The target is a bacterial RNA 2',3'-cyclic phosphodiesterase, an enzyme that opens cyclic phosphates at the ends of RNA. The binding site lies largely on its strands and loops, where aromatic side chains sit among many basic ones.

Target sequence: MIRTFIALPIPDDIKKALGDAICSLRSTNSSVRWVRPDNIHLTLKFLGGINEDLVDPISMELDKVAAHYGELNLTLSGLGVFPGIHRPRVVWAGLEGDTGPLVKMASSVDAMCVKFGINPDKRPCSPHITLGRLKTPSMVDLGIHLGSKNYRAKEVVFYRSELLPQGARYTILHTSNLGHKGG

Starting nanobody: QVQLVESGGGLVQAGDSLRLACAASGITLSFYDIGWFRQAPGKEREYIARIEAINGATYYADSVKGRYTISRDNAKNTAYLQMNSLKPEDTANYYCAATDPRDLDTGENEMDYWGQGTQVTVSS

Backbone model:
């Protein structure tokens, strides 16, 4: 059994911008466990533990799903928290742009996974990039400017995740290219 | 308001079995990864069992593998830890915890919600 998920990777220049934001936020938010910039990603579906024999057939189906969608133009859209400012648990960067197609792609990936016995996620998709988490809800100061940066998502990646005491280590199992879309 | 409430702890003799329960309110437990942790006096908290929301995959620490079984009943919004062949070294405060499986950078000790614990004491 290997622990797995499907995500959009984040380009290096966007990871750098998010890493700089984390660096600025760290000194005034000492209770937040911040995501390592190398681990920043945009999750579409968490599959959990799967039999390794499923890696190849899932990869083949993921290629078919990805080919149905064009590349996505996305823009960073400020900072926020879940579930809310009074009892924050997660600090995130928001997204604008092709978020409608992004949500539809996540739904298609979810439906694909059902074919392999993986239960659908019934909670609403809210496009965001996790930057950090709080063990105990505490006050969070988000009083920095996150510059608006555009990027194009070109691929969907099937990852293995290994849980280590200090965080997760990701390994690429398969990369699927999004279809080309004029303009 | 989210609450996780553990029950089923107590004093037992070595070799006995116990079943712990973790009843959830304020969340639908089937959407969350659920973990059981334990902490003996003067020791660090130990992750001992996990059941995943998505596919029900289970993971166990080597110290309890083959003796403990994690499960859940989604209709009762409750998770369970069946503990068999208990040993004195299993004496600890036992906690259930839940986390959103979609927050993937979370380490083993970074659960979103924690119960208050239930004491298990195993006499020799």
């Amino acid at each position: 059994m290997i622990r797995t998920f499907i995500a959009l990777p984040i380009p290096d220049d966007i990871k750098k911008a998010l890493g700089d934001a984390i660096c600025s936020l760290r000194s005034t938010n000492s209770s937040v466990r911040w995501v390592r910039p190398d681990n920043i990603h945009l999750t579409l579906k968490f599959l959990g533990g799967i039999n390794e024999d499923l890696v190849d057939p899932i990869s083949m189906e993921l290629d078919k799903v990805a080919a149905h969608y064009g590349e996505l133009n996305l823009t960073l859209s400020g900072l926020g928290v879940f579930p809310g400012i009074h009892r924050p648990r997660v600090v995130w960067a928001g997204l604008e742009g092709d978020t409608g197609p992004l949500v539809k792609m996540a739904s298609s990936v979810d439906a694909m996974c059902v074919k392999f016995g993986i239960n659908p996620d019934k909670r609403p998709c809210s496009p965001h990039i996790t930057l950090g988490r709080l063990k105990t809800p505490s006050m969070v100061d988000l009083g920095i400017h996150l510059g608006s940066k555009n990027y194009r998502a070109k691929e969907v990646v099937f990852y293995r995740s290994e849980l280590l005491p200090q965080g997760a280590r990701y390994t690429i199992l398969h990369t699927s290219n999004l279809g080309h879309k004029g303009g | 308001q989210v609450q996780l409430v553990e029950s089923g702890g107590g004093l037992v003799q070595a070799g006995d079995s116990l079943r712990l329960a973790c009843a959830a309110s304020g969340i639908t437990l089937s959407f969350y990864d659920i973990g059981w942790f334990r902490q003996a006096p003067g020791k660090e908290r130990e992750y001992i069992a996990r059941i995943e929301a998505i596919n029900g995959a289970t993971y166990y620490a080597d110290s309890v593998k083959g003796r403990y079984t994690i499960s859940r009943d989604n209709a009762k919004n409750t998770a369970y830890l069946q503990m068999n062949s208990l040993k004195p070294e299993d004496t600890a405060n036992y906690y259930c915890a839940a986390t959103d499986p979609r927050d993937l950078d979370t380490g083993e000790n970074e659960m979103d919600y924690w119960g208050q614990g239930t004491q298990v004491t195993v006499s020799s």

Residues are numbered sequentially along each chain, not by an antibody scheme. At the start, the binder's CDR2 loop lay against the target's Phe46 to Gly49, while CDR3 reached Phe5, Arg33, Arg123 and Arg133. All structures and all effects of sequence changes were computed, not measured. Each candidate was built on, and compared with, the best so far, called the working design.

## Candidate 1: position 50

Swapping CDR2 arginine 50 to lysine left predicted affinity about the same. Arginine had only grazed the target's Leu163, and lysine made no lasting contact, so there was probably little to lose. Arginine stayed.

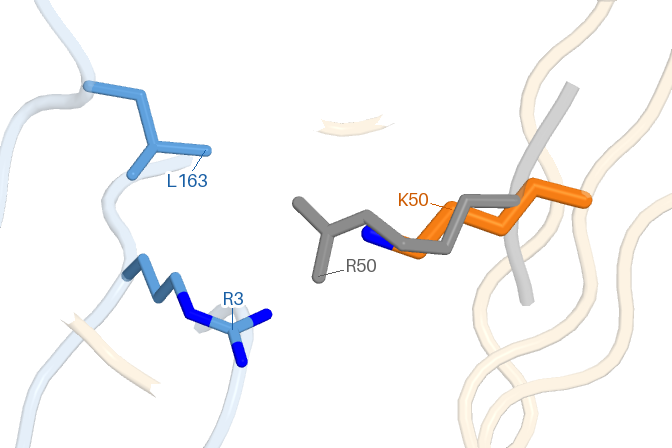
Arginine 50 (gray) to lysine (orange), with the target's Arg3 and Leu163 (blue). Only one of the repeated predictions is pictured each time, with dashes for its possible hydrogen bonds; the discussion ignores those that don't recur across predictions.

## Candidate 2: positions 59 and 109

Changing tyrosine 59 to leucine in CDR2 and asparagine 109 to aspartate in CDR3 made a poorer predicted binder. Tyrosine had brushed the target's Arg3 and Gly49, and asparagine its Lys135. The new complex could not be modelled with confidence, so neither swap can be singled out. Both were dropped.

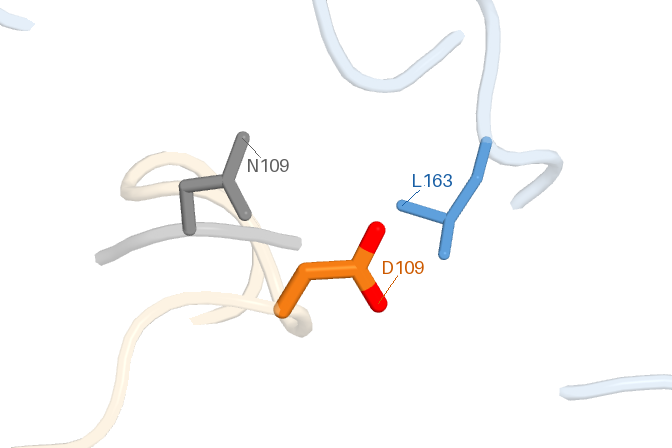
Asparagine 109 to aspartate, with the target's Leu163.

## Candidate 3: position 55

Turning CDR2 asparagine 55 to glycine hardly moved predicted affinity. Asparagine's hydrogen bonds to the target backbone at Leu47 and Gly49 disappeared, suggesting that they were worth little overall. The swap was not kept.

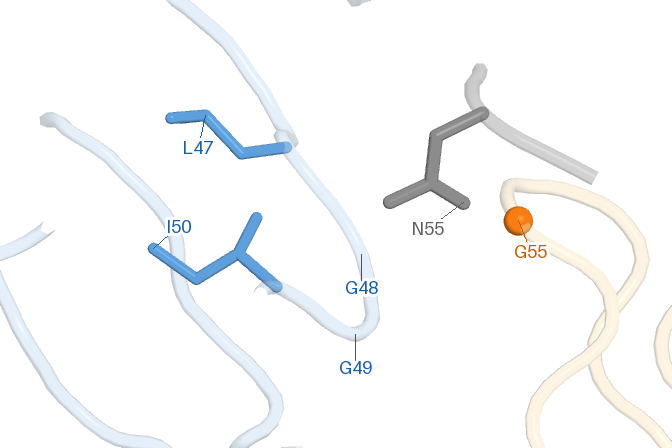
Asparagine 55 to glycine, beside target residues Leu47 to Ile50.

## Candidate 4: position 108

With CDR3 glutamate 108 changed to leucine, predicted affinity was far higher. Glutamate had merely skimmed the target's Leu163, Leu164 and Pro165. Leucine nestled against Leu163 and Leu164 and made a backbone hydrogen bond with the latter, while the binder's Asn109 made one with Pro165. A nonpolar side chain probably suited this greasy patch better than a charge, letting the backbones pair. Leu108 joined the working design.

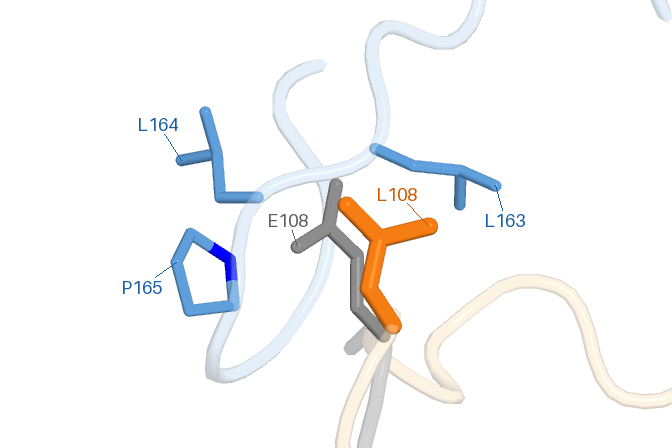
Glutamate 108 to leucine, with the target's Leu163, Leu164 and Pro165.

## Candidate 5: position 102

Swapping CDR3 arginine 102 to isoleucine gave a comparable predicted binder. Arginine had rested against the target's Arg123 despite their shared charge, whereas isoleucine only grazed Arg123 and Arg133. Lost packing may have offset the relief from repulsion. Arginine remained.

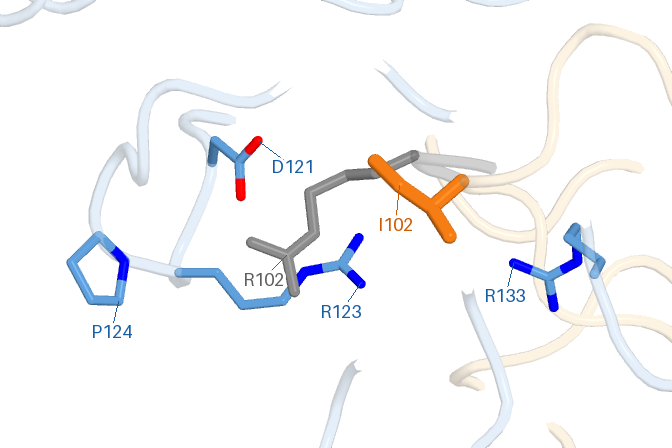
Arginine 102 to isoleucine, with the target's Asp121, Arg123, Pro124 and Arg133.

## Candidate 6: position 106

The swap of CDR3 threonine 106 to serine produced a better predicted binder. Threonine had lightly touched the target's Arg33, Arg133 and Leu163. Serine hydrogen-bonded to Lys135, which also gained a salt bridge with the binder's Asp103. Shedding a methyl group may have let the loop settle against this lysine. Ser106 was carried forward.

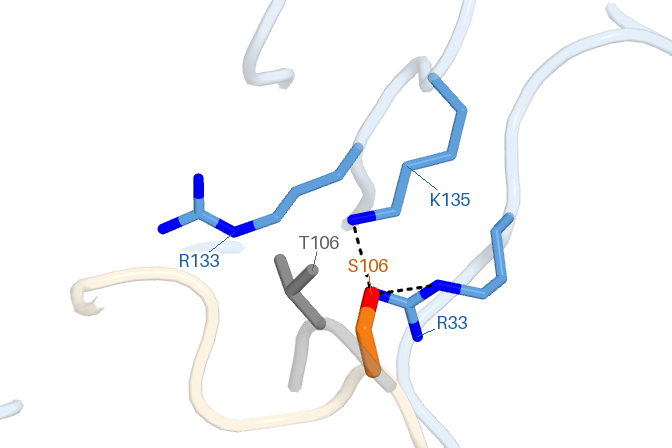
Threonine 106 to serine, with the target's Arg33, Arg133 and Lys135.

## Candidate 7: position 108

Predicted affinity was essentially unchanged by shortening leucine 108 to valine. Valine kept the backbone bond with the target's Leu164 but lost leucine's side-chain packing, and the binder's Asn109 let go of Pro165. Being nonpolar and pairing backbones may matter more here than size. Leucine stayed.

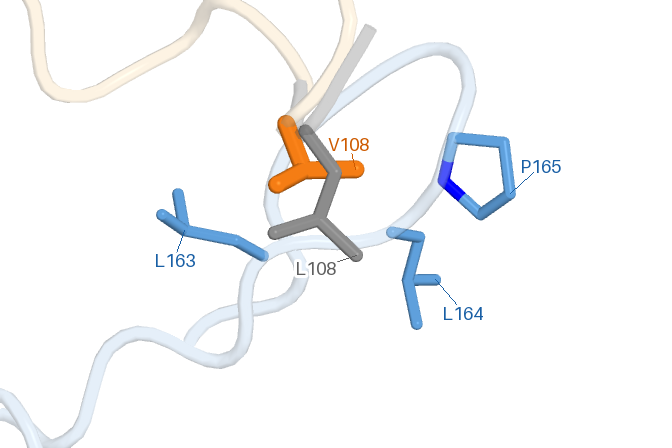
Leucine 108 to valine, with the target's Leu163, Leu164 and Pro165.

## Candidate 8: positions 102 and 109

Changing arginine 102 to glutamate together with asparagine 109 to leucine gave higher predicted affinity. Glutamate kept a backbone bond to the target's Arg133 and removed the like-charge pairing with Arg123, though it sat near the acidic Asp121. Leucine preserved asparagine's packing and backbone bond with the target's Pro165. The binder's Asp100 also gained a salt bridge with Arg133. An acid plausibly suits this mostly basic area, but the credit cannot be divided. Both swaps were kept.

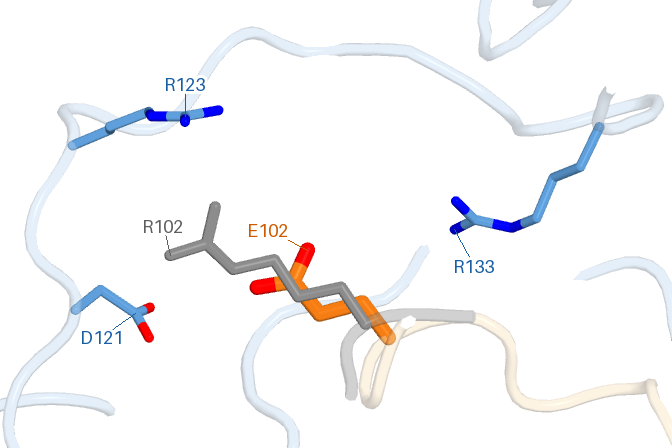
Arginine 102 to glutamate, with the target's Asp121, Arg123 and Arg133.

## Candidate 9: position 101

Trimming CDR3 proline 101 to alanine yielded neither a better nor a poorer predicted binder. Both made only glancing contact with the target's Phe46, and proline's rigid ring seemed dispensable. The working design was unchanged.

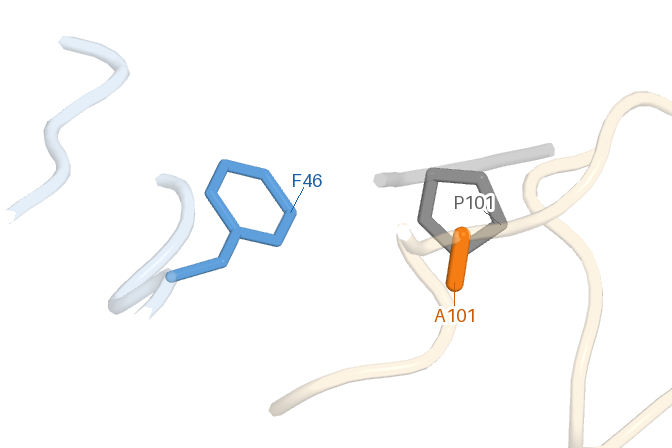
Proline 101 to alanine, with the target's Phe46.

## Candidate 10: position 105

Swapping CDR3 aspartate 105 to arginine made a far poorer predicted binder. Aspartate had lain against the target's Val35, hydrogen-bonded to Asn39 and paired backbones with Ala168. The binder now shifted, leaving arginine against Phe46 and near the like-charged Arg123, and pulling its own Leu104 off the target's Phe5. A long, positive side chain probably could not fit the aspartate's niche. The swap was discarded.

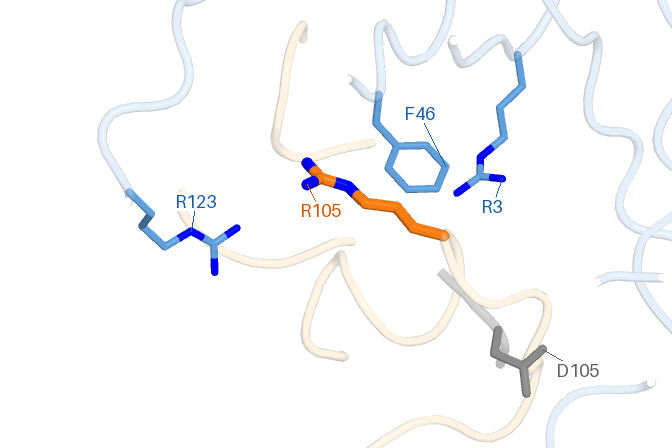
Aspartate 105 to arginine, with the old binder laid onto the new pose and the target's Arg3, Phe46 and Arg123 shown.

## Candidate 11: position 99

Predicted affinity was higher after changing CDR3 threonine 99 to valine. Threonine had no consistent contact, and valine just brushed the target's Lys135. Farther away, the binder's Asn55 traded its bond to the target backbone at Leu47 for bonds at Gly117 and Asn119. The contacts do not clearly explain the gain, which may reflect loop shape. Val99 entered the working design.

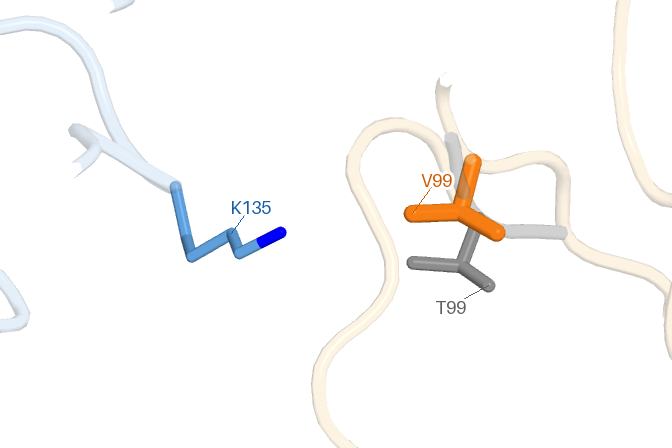
Threonine 99 to valine, with the target's Lys135.

## Candidate 12: position 103

Changing CDR3 aspartate 103 to tyrosine left predicted affinity far lower. Aspartate had formed salt bridges with the target's Arg133 and Lys135. Tyrosine leaned on Val90 and Arg133 but had no charge to offer, and the binder's Asp100 lost its bridge to Arg133 too. Packing apparently could not replace charge pairing, and aspartate stayed.

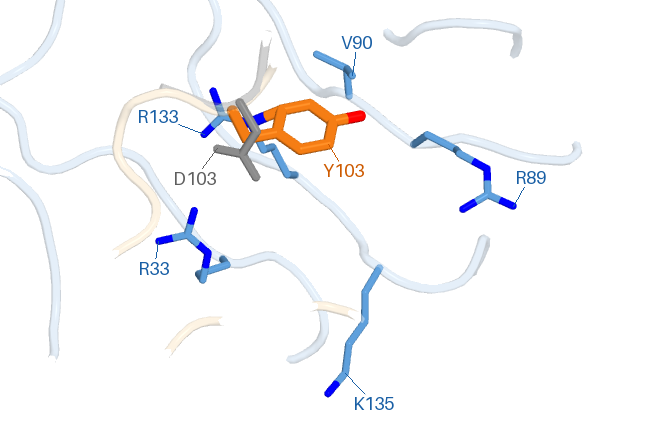
Aspartate 103 to tyrosine, with the target's Arg33, Arg89, Val90, Arg133 and Lys135.

## Candidate 13: position 104

Swapping CDR3 leucine 104 to isoleucine held predicted affinity about level. Leucine had filled a pocket lined by the target's Phe5, His41, Thr43 and Phe46. Isoleucine lost only His41 from that lining, and its backbone bonded to Arg3 instead of Tyr170. Similar size and greasiness probably made it an adequate substitute, but leucine was retained.

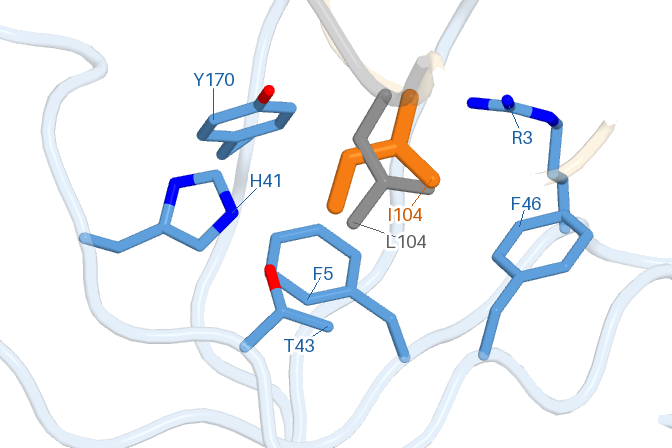
Leucine 104 to isoleucine, with the target's Arg3, Phe5, His41, Thr43, Phe46 and Tyr170.

## Candidate 14: position 101

Changing proline 101 to valine gave an equivalent predicted binder. Valine sat more firmly against the target's Phe46, while the binder's Asp100 and Asp105 lost salt bridges to Arg133 and Arg33, respectively. As with alanine, the position seemed tolerant of small nonpolar residues. Proline stayed.

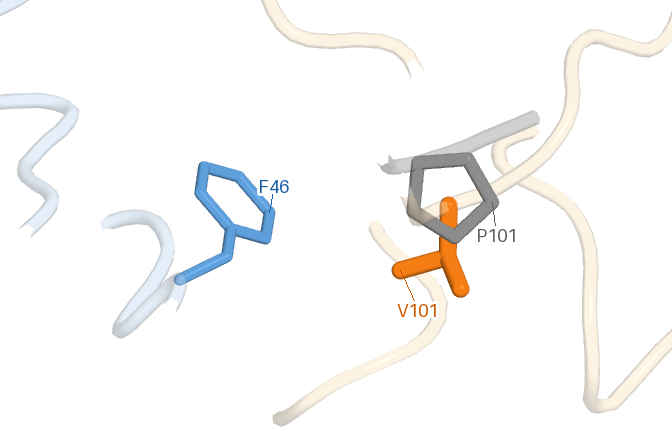
Proline 101 to valine, with the target's Phe46.

## Candidate 15: position 104

The swap of leucine 104 to tyrosine produced a poorer predicted binder. Tyrosine still met the target's Phe5 and Phe46 but lost both His41 and Thr43. Its backbone bond moved to Arg3, as isoleucine's had without penalty, so the likelier problem was a large, polar-tipped ring fitting the pocket badly. The swap was dropped.

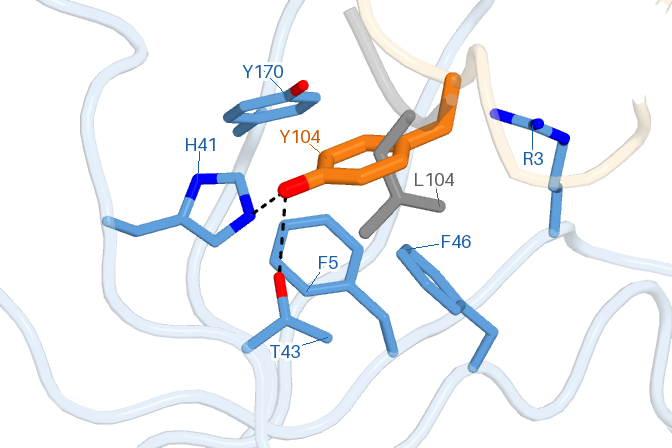
Leucine 104 to tyrosine, with the target's Arg3, Phe5, His41, Thr43, Phe46 and Tyr170.

## The overall best design

Candidate 11 finished as the best, a far better predicted binder than the start, with a confidently modelled interface. It carried Val99, Glu102, Ser106, Leu108 and Leu109, all in CDR3. In its final model, Glu102 formed a salt bridge with the target's Arg123.

Final sequence: QVQLVESGGGLVQAGDSLRLACAASGITLSFYDIGWFRQAPGKEREYIARIEAINGATYYADSVKGRYTISRDNAKNTAYLQMNSLKPEDTANYYCAAVDPEDLDSGLLEMDYWGQGTQVTVSS

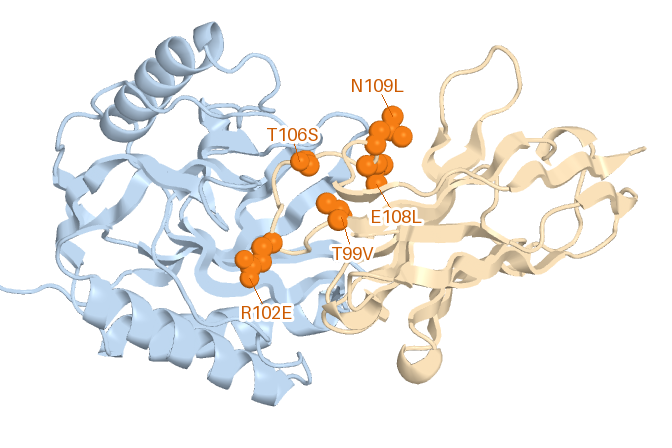
The final complex, with the target pale blue, the binder pale orange and side chains that differ from the start as orange spheres.

## What this target wants

The predictions favor a CDR3 that combines acids with well-placed nonpolar side chains. Binder position 103 wants aspartate facing the target's Arg133 and Lys135, and 105 wants aspartate beside Arg33 and Asn39. Between them, 104 favors leucine or isoleucine in the pocket formed by Phe5, Thr43 and Phe46. Position 108 favors leucine or valine, pairing backbones with the target's Leu164.

The models also prefer serine at binder position 106, valine at 99, and glutamate at 102 together with leucine at 109. CDR2 supplies contacts around the target's Phe46 to Gly49, though positions 50 and 55 tolerated the swaps tried, as did 101 in CDR3.

The predictions argue against tyrosine at 103 or 104, arginine at 105, glutamate at 108, and the combination of leucine at 59 with aspartate at 109.